Editing a nanobody against a bacterial DUF5659 domain-containing protein

The starting design was a 125-residue nanobody, modelled against a bacterial DUF5659 domain-containing protein, possibly just one domain of it. All structures and binding changes described here came from computation, and none was measured.

Target sequence: MHPKTYETSDLDLSAVLMTAGVSLLDAYRNGDNRTTFSFDDAQECCEVIRRGYVAGTLSQPSCALLRNLRSLKWRLHQL

Starting design: QVQLVESGGGSVQAGGSLRLSCAASGNTSSLHAMGWFRQGPGKEREGVASILTNLPVSYYTDSVKGRFTISQDNAKNTIYLQMNSLKPEDTAMYFCAGARRGLRWPFDPDDYDYWGRGTQVTVSS

Modelled complex:
């Protein structure tokens, strides 16, 4: 079996996943200057988190979400 | 083989509070999620709030955001629903539900394998 990972180039979703407690495994630039974030999805929960986020049903602490978003933006500037 | 037992329902005046509990017994380590659904008179069953058992992730339907809070105990076999600022529209039978597999959607009843018998909440104006 392959390890389950979830990849996205969506910065806001990546902050949502981090705030939900999903571990960020890697961040790397594609050949077109977009950044891909790779998350540990061993619990197979990233998609339901995404769906709750899109539907507006997910609840998260605003301070933690904004802190994680800033952290990801800083990481983007380092790539 | 999980049994779910709700408690804490009752009658209150509008603006009041109630706290529901749902105790899970049996093979509770198999649960990935638990949640609360409700069914009002003449209405279809709807999701209220749900929580993932192994991540700090909770979901709320729009009509209860800011008023209801779902939580779980440290052993992950009991969930609670704190209901504040209750309205007559919150009158319903409230059901606890548990899911063995990961949710596809937070409030899809088909994702939940185990159901309690329900506890009645009645809010008078």
């Amino acid at each position: 079996m392959h390890p389950k990972t979830y990849e996205t180039s969506d910065l806001d979703l990546s902050a949502v996943l981090m705030t939900a407690g999903v571990s960020l495994l890697d961040a790397y630039r594609n050949g077109d200057n977009r950044t891909t974030f790779s998350f540990d999805d061993a619990q197979e929960c990233c998609e339901v988190i995404r769906r709750g986020y899109v539907a507006g049903t997910l609840s998260q602490p605003s301070c933690a979400l904004l802190r994680n978003l800033r952290s990801l933006k800083w990481r983007l500037h380092q790539l | 083989q999980v049994q779910l037992v709700e408690s804490g329902g009752g009658s209150v005046q509008a603006g009041g509070s109630l706290r529901l509990s749902c105790a899970a017994s049996g093979n509770t380590s198999s649960l990935h999620a638990m949640g609360w659904f409700r069914q009002g008179p003449g209405k279809e069953r709807e999701g209220v709030a749900s929580i993932l058992t192994n991540l700090p992730v909770s979901y709320y339907t729009d009509s209860v955001k800011g008023r209801f809070t779902i939580s779980q105990d440290n052993a992950k076999n009991t969930i609670y629903l704190q209901m504040n600022s209750l309205k007559p529209e919150d009158t319903a039978m409230y059901f606890c539900a548990g899911a063995r597999r990961g949710l596809r959607w937070p409030f899809d009843p088909d994702d939940y394998d185990y159901w309690g018998r329900g506890t009645q909440v009645t809010v008078s104006s």

Residues are numbered sequentially along each chain, without an antibody numbering scheme. The binder's CDR2 lay across the target's helical residues A20, C45, V48, I49 and G52 and the neighbouring loops. Binder S58 and framework Y60 made backbone hydrogen bonds with target S59 and T57, while framework K65 bonded to the backbone of target G56. CDR3 covered target V48, R51 and T57. Each mutant was compared with the baseline, the best design up to that point.

Mutant 1. Y59->F removed the hydroxyl from a CDR2 tyrosine that hydrogen-bonded to the backbone of target V48 and rested against target G52, T57 and L58. The edit was expected to help binding greatly and became the baseline. The phenylalanine gave up the hydrogen bond, kept the other contacts and settled against target V48 and I49. This largely nonpolar pocket probably suited a plain ring better than one with a hydroxyl to accommodate.

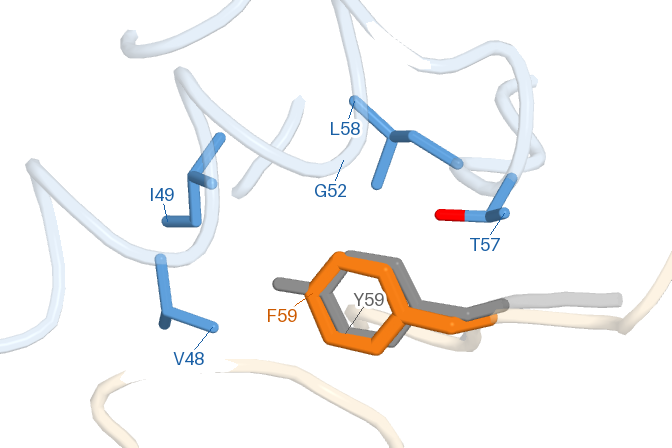
Y59->F among target V48, I49, G52, T57 and L58, with the old side chain gray, the new one orange and target residues blue. Dashes in these pictures mark polar contacts in a single prediction; a bond that most other predictions lack is treated as absent in the text.

Mutant 2. S58->K lengthened a CDR2 residue whose backbone hydrogen-bonded to that of target S59. The lysine was expected to help, and it was carried forward. The same bond remained and no new contact appeared, so the contacts left the gain unexplained.

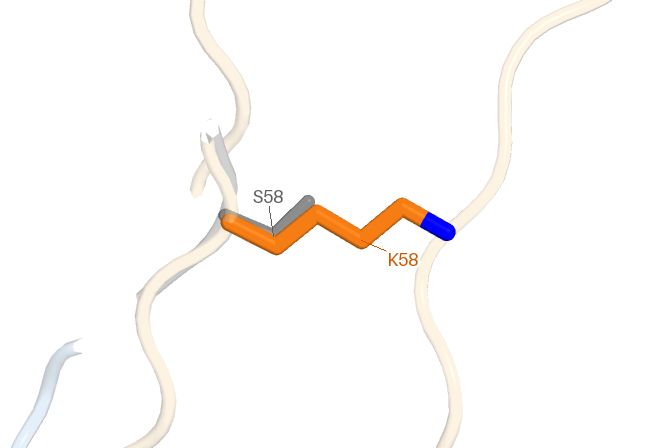
S58->K, with no target residue near enough to be drawn.

Mutant 3. F107->S replaced a CDR3 ring that leaned on target T57. This was expected to hurt, so phenylalanine stayed. Serine made no lasting contact with the target, and was probably too short to cover the threonine.

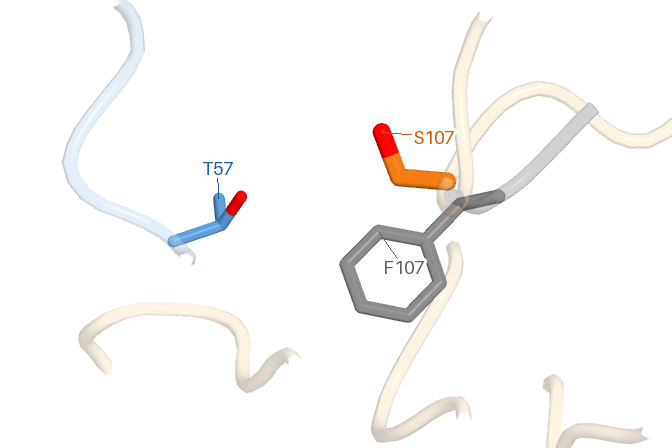
F107->S beside target T57.

Mutant 4. L52->V/L103->A shortened two binder leucines: L52 in CDR2 only grazed target C45, while L103 in CDR3 sat against target V48. Together the edits were expected to hurt badly, and both were dropped. V52 still grazed the cysteine, A103 hardly reached the valine, and binder L55 gained contact with target Q43. Lost nonpolar cover over target V48 was a plausible cause, though neither edit was tested alone.

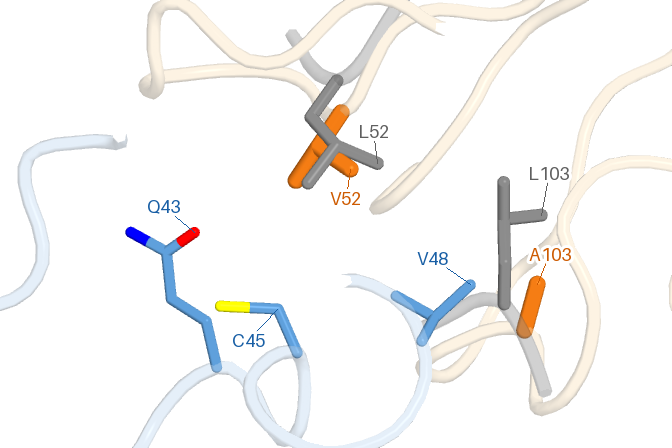
L52->V/L103->A with target Q43, C45 and V48.

Mutant 5. W105->M exchanged the CDR3 tryptophan lying against target R51 for a flexible, sulfur-containing chain. Predicted binding was essentially unchanged, and the baseline stood. Methionine lay against the same arginine, suggesting that this contact did not require an aromatic ring.

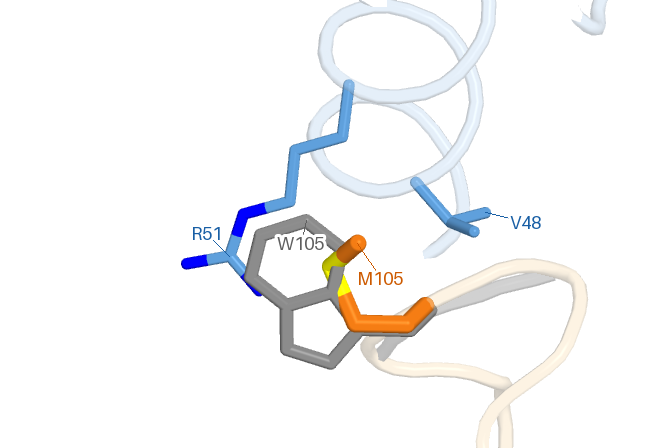
W105->M near target V48 and R51.

Mutant 6. P56->S/W105->M repeated that exchange beside target R51 and also replaced the CDR2 proline touching target A20. The pair was expected to help, and both edits entered the baseline. M105 kept the arginine contact, while S56 had no steady partner. Elsewhere, binder L52 reached target V48, binder N54 met target Q43, and binder L55 left target C45. Since W105->M alone had been neutral, P56->S was the likely source of the gain, perhaps because removing proline's backbone constraint let CDR2 resettle.

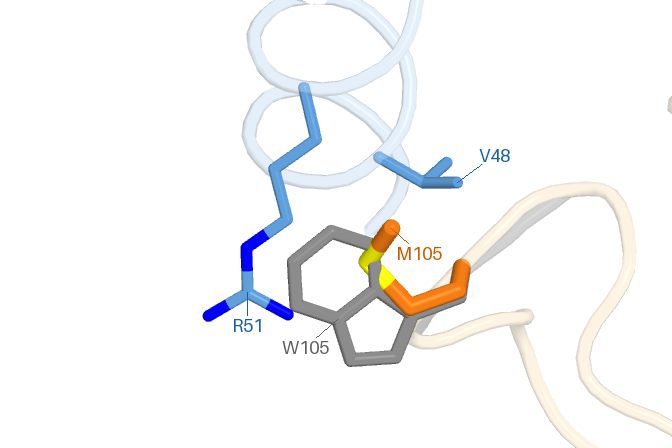
The W105->M edit of this pair, near target V48 and R51.

Mutant 7. L103->I moved the branch point of the CDR3 side chain resting on target V48. It was expected neither to help nor to hurt, and leucine was retained. Isoleucine held the same contact, apparently offering an equivalent nonpolar surface.

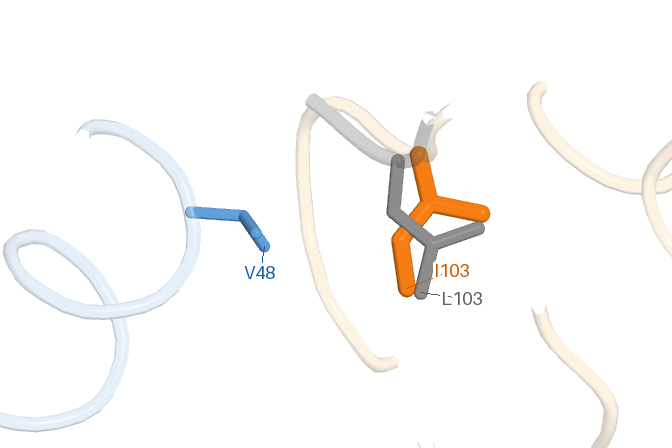
L103->I beside target V48.

Mutant 8. L55->F enlarged a CDR2 residue that touched target G21. The prediction was that this would hurt, so it was set aside. The ring kept that contact and spread over target V22, Q43 and C45, but binder N54 lost its contact with target Q43. The extra bulk may have displaced a useful neighbour, a reminder that touching more of a target need not mean fitting it better.

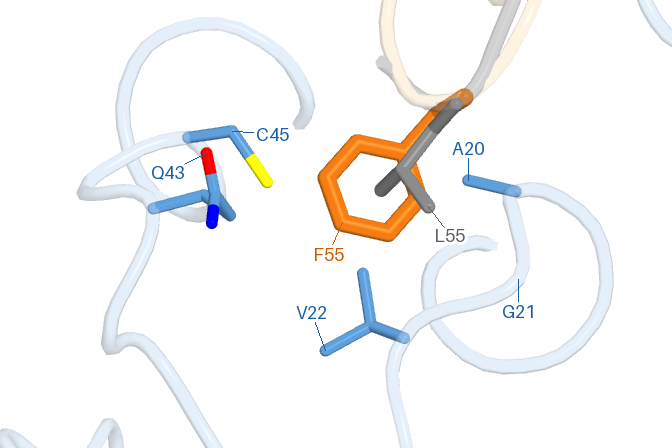
L55->F among target A20, G21, V22, Q43 and C45.

Mutant 9. T53->I made a CDR2 residue with no steady target contact more hydrophobic. No real change in binding was expected, and threonine remained. Isoleucine found no partner either, which probably explained the indifference. Binder L55 slipped off target G21 at no evident cost.

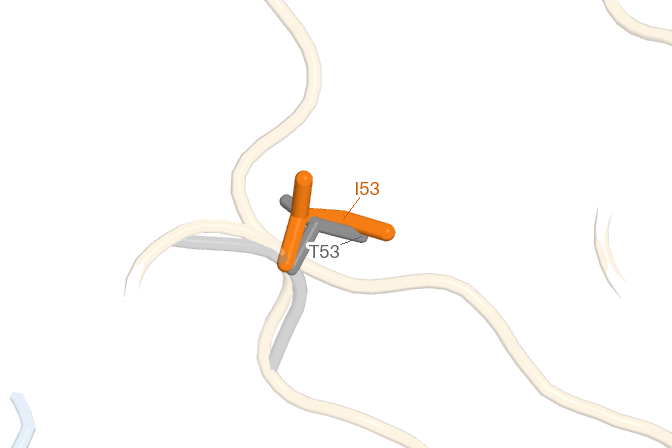
T53->I, with no target residue within drawing range.

Mutant 10. L52->E/L103->H put polar side chains in place of two binder leucines that both now touched target V48. The combination was expected to hurt severely and was discarded. E52 lay against target C45 instead, H103 only brushed the valine, and binder R104 lost its backbone hydrogen bond to target R51. Polar groups probably made poor cover for this nonpolar patch, but the blame could not be divided between the edits.

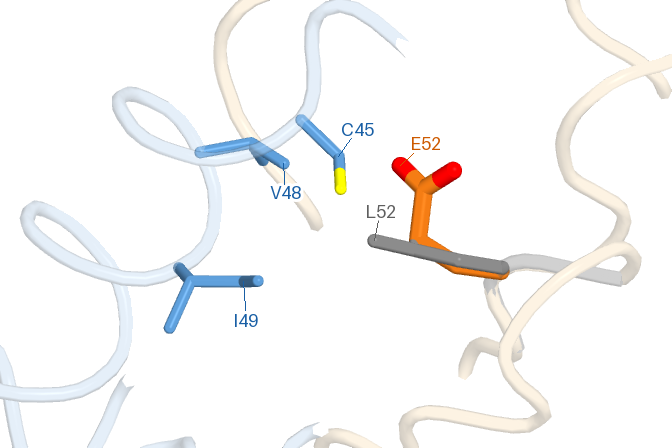
The L52->E edit of this pair, near target C45, V48 and I49.

Mutant 11. F59->W enlarged the binder ring seated among target V48, I49, G52, T57 and L58. Tryptophan was expected to hurt a great deal and was not kept. The model could not place this mutant reliably, so its contacts were uncertain. The double ring was plausibly too large for the pocket.

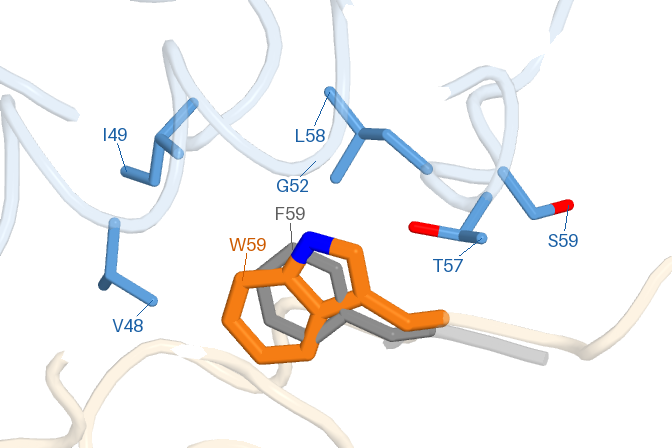
F59->W with target V48, I49, G52, T57, L58 and S59.

Mutant 12. V57->E introduced a negative charge where the CDR2 valine nestled against target A20 and I49. Expected to hurt heavily, the edit was rejected. No trustworthy binding arrangement emerged. Burying a carboxylate against nonpolar side chains strips away its water without supplying a partner, which may have been the difficulty.

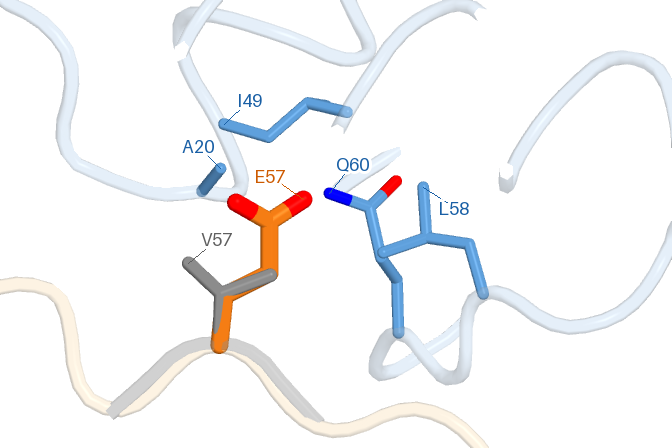
V57->E laid onto the baseline's pose, near target A20, I49, L58 and Q60.

Mutant 13. F59->H put a smaller, more polar ring in place of the binder phenylalanine that spanned target V48, I49, G52, T57 and L58. This was expected to hurt markedly, and the baseline held. Histidine kept target G52, T57 and L58 but lost V48 and I49, while binder L55 came away from target G21. The pocket seemed to need a nonpolar ring that reached its helical wall.

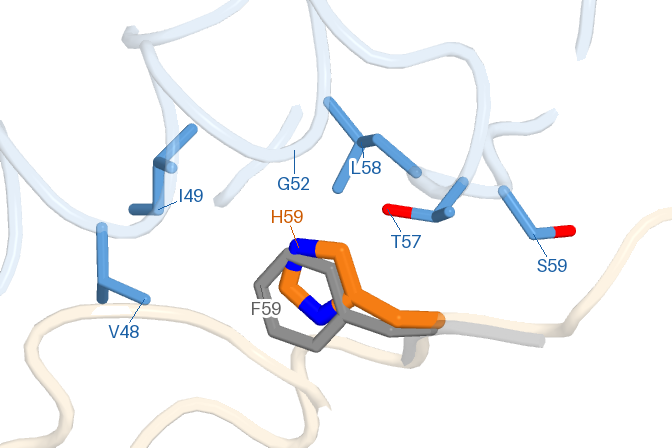
F59->H with target V48, I49, G52, T57, L58 and S59.

Mutant 14. V57->D placed a shorter acid at the binder position facing target A20 and I49. It was expected to hurt greatly, so valine stayed. As with glutamate, the model found no dependable placement. Acids of both lengths faring so poorly suggested that charge was unwelcome here.

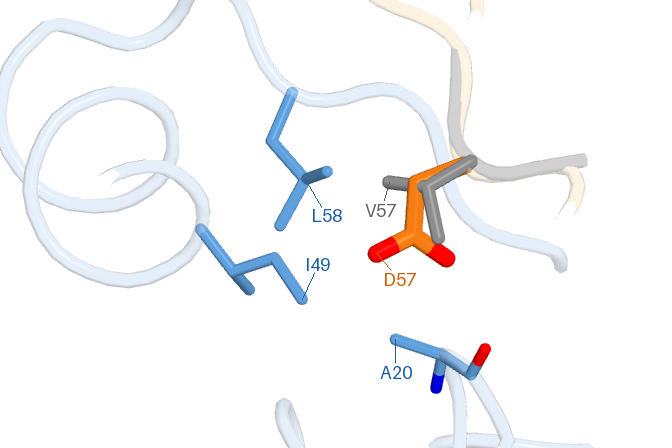
V57->D laid onto the baseline's pose, near target A20, I49 and L58.

Mutant 15. M105->W restored the original CDR3 residue where methionine lay against target R51. The reversal was expected to make little difference, and methionine remained. Tryptophan resumed the same contact, supporting the view that P56->S had supplied the gain in mutant 6.

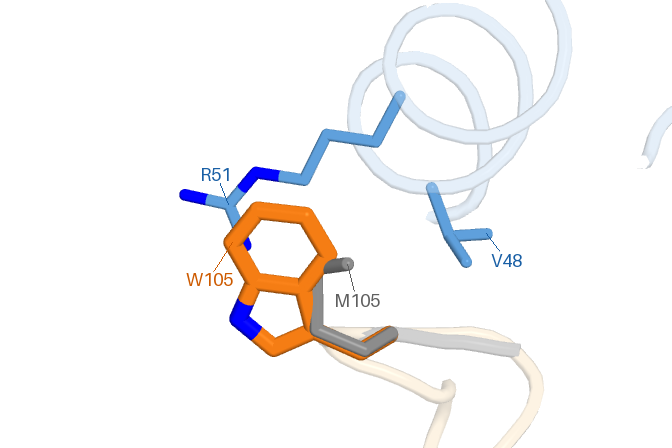
M105->W near target V48 and R51.

Mutant 16. L103->F set an aromatic ring where the CDR3 leucine met target V48. The edit was expected to hurt and went no further. The ring still touched the valine, but binder L52, N54 and F59 lost their contacts with target V48, Q43 and I49, respectively. Binder R104 also came close to the like charge of target R51. The larger side chain probably pushed the surrounding interface out of position.

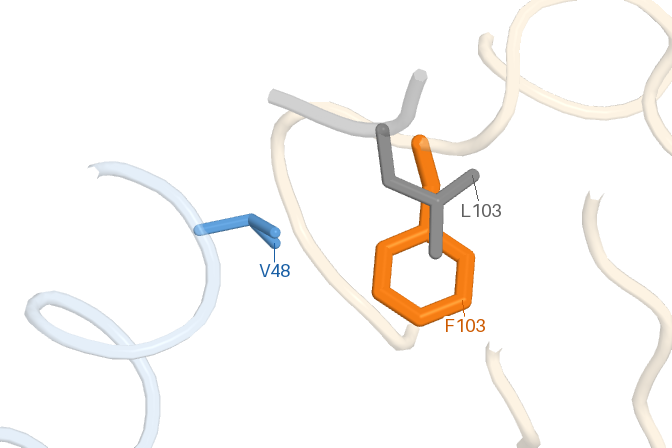
L103->F beside target V48.

Mutant 17. F59->L kept the binder residue hydrophobic but removed the ring that contacted target V48, I49, G52, T57 and L58. Leucine was expected to hurt substantially and was not adopted. It touched only target T57 and L58, losing the helix altogether. Hydrophobicity alone was apparently insufficient without phenylalanine's reach and flat shape.

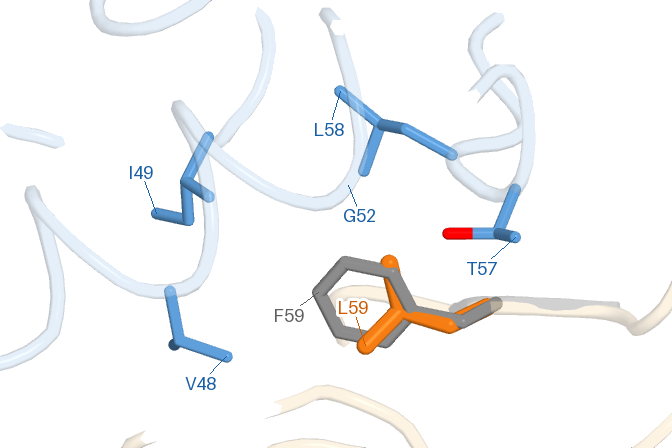
F59->L with target V48, I49, G52, T57 and L58.

Mutant 18. K58->L removed the charge from the binder residue whose backbone paired with target S59. The expected effect was negligible, and lysine was kept. The backbone bond survived, as it had with serine and lysine. Because leucine did about as well, lysine's earlier advantage probably did not come from its charge.

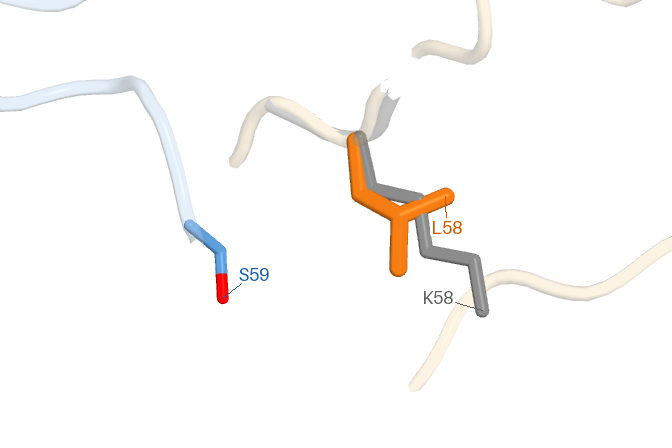
K58->L beside target S59.

Mutant 19. V57->L/K58->T enlarged the binder valine against target A20 and I49 and shortened the lysine whose backbone bonded to target S59. The two were expected to hurt sharply, and neither was retained. The new leucine kept valine's contacts and added target L58, and the threonine kept the backbone bond. However, binder L52, L55 and F59 lost target V48, G21 and I49, respectively. A larger residue at binder position 57 may have wedged CDR2 away, although the threonine could also have contributed.

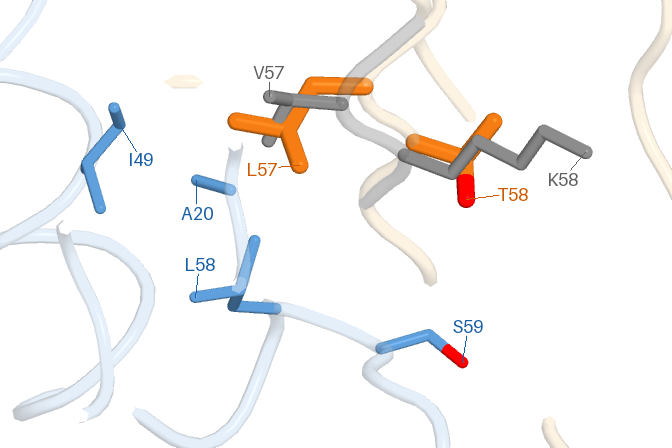
V57->L/K58->T with target A20, I49, L58 and S59.

The best design overall was mutant 6, carrying P56->S/S58->K/Y59->F/W105->M relative to the start. It was predicted to bind far better than the starting design, with a confidently modelled interface that included a hydrogen bond between binder N54 and target Q43.

Final design: QVQLVESGGGSVQAGGSLRLSCAASGNTSSLHAMGWFRQGPGKEREGVASILTNLSVKFYTDSVKGRFTISQDNAKNTIYLQMNSLKPEDTAMYFCAGARRGLRMPFDPDDYDYWGRGTQVTVSS

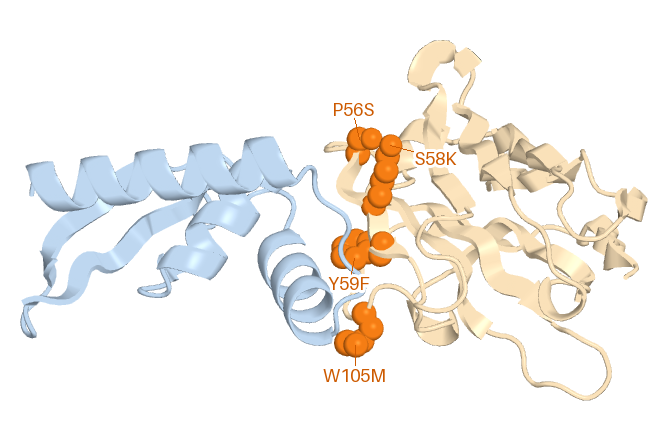
The final complex, with the target pale blue, the binder pale orange and the side chains that differ from the start as orange spheres.

The predictions favored a closely fitted nonpolar core in CDR2. Binder position 59 did best with phenylalanine, bridging target V48, I49 and G52 on the helix and T57 and L58 on the loop. Valine suited binder position 57, against target A20 and I49. Around target V48, the model favored leucine or isoleucine at binder position 103, with leucine retained at 52, and it preferred phenylalanine to serine at binder position 107, over target T57.

Backbone hydrogen bonds from binder positions 58 and 60 to the target loop bordered this core. Lysine and leucine served about equally at binder position 58, as did methionine and tryptophan at 105 and threonine and isoleucine at 53. Serine appeared preferable to proline at binder position 56.

On the binder, the predictions argued against acids at 57, against larger, smaller or more polar residues at 59, and against phenylalanine at 55 or 103. They also disfavored shrinking both leucines at 52 and 103, making both polar, or pairing leucine at 57 with threonine at 58. Overall, they favored side chains sized to cover the target's nonpolar patch without displacing their neighbours.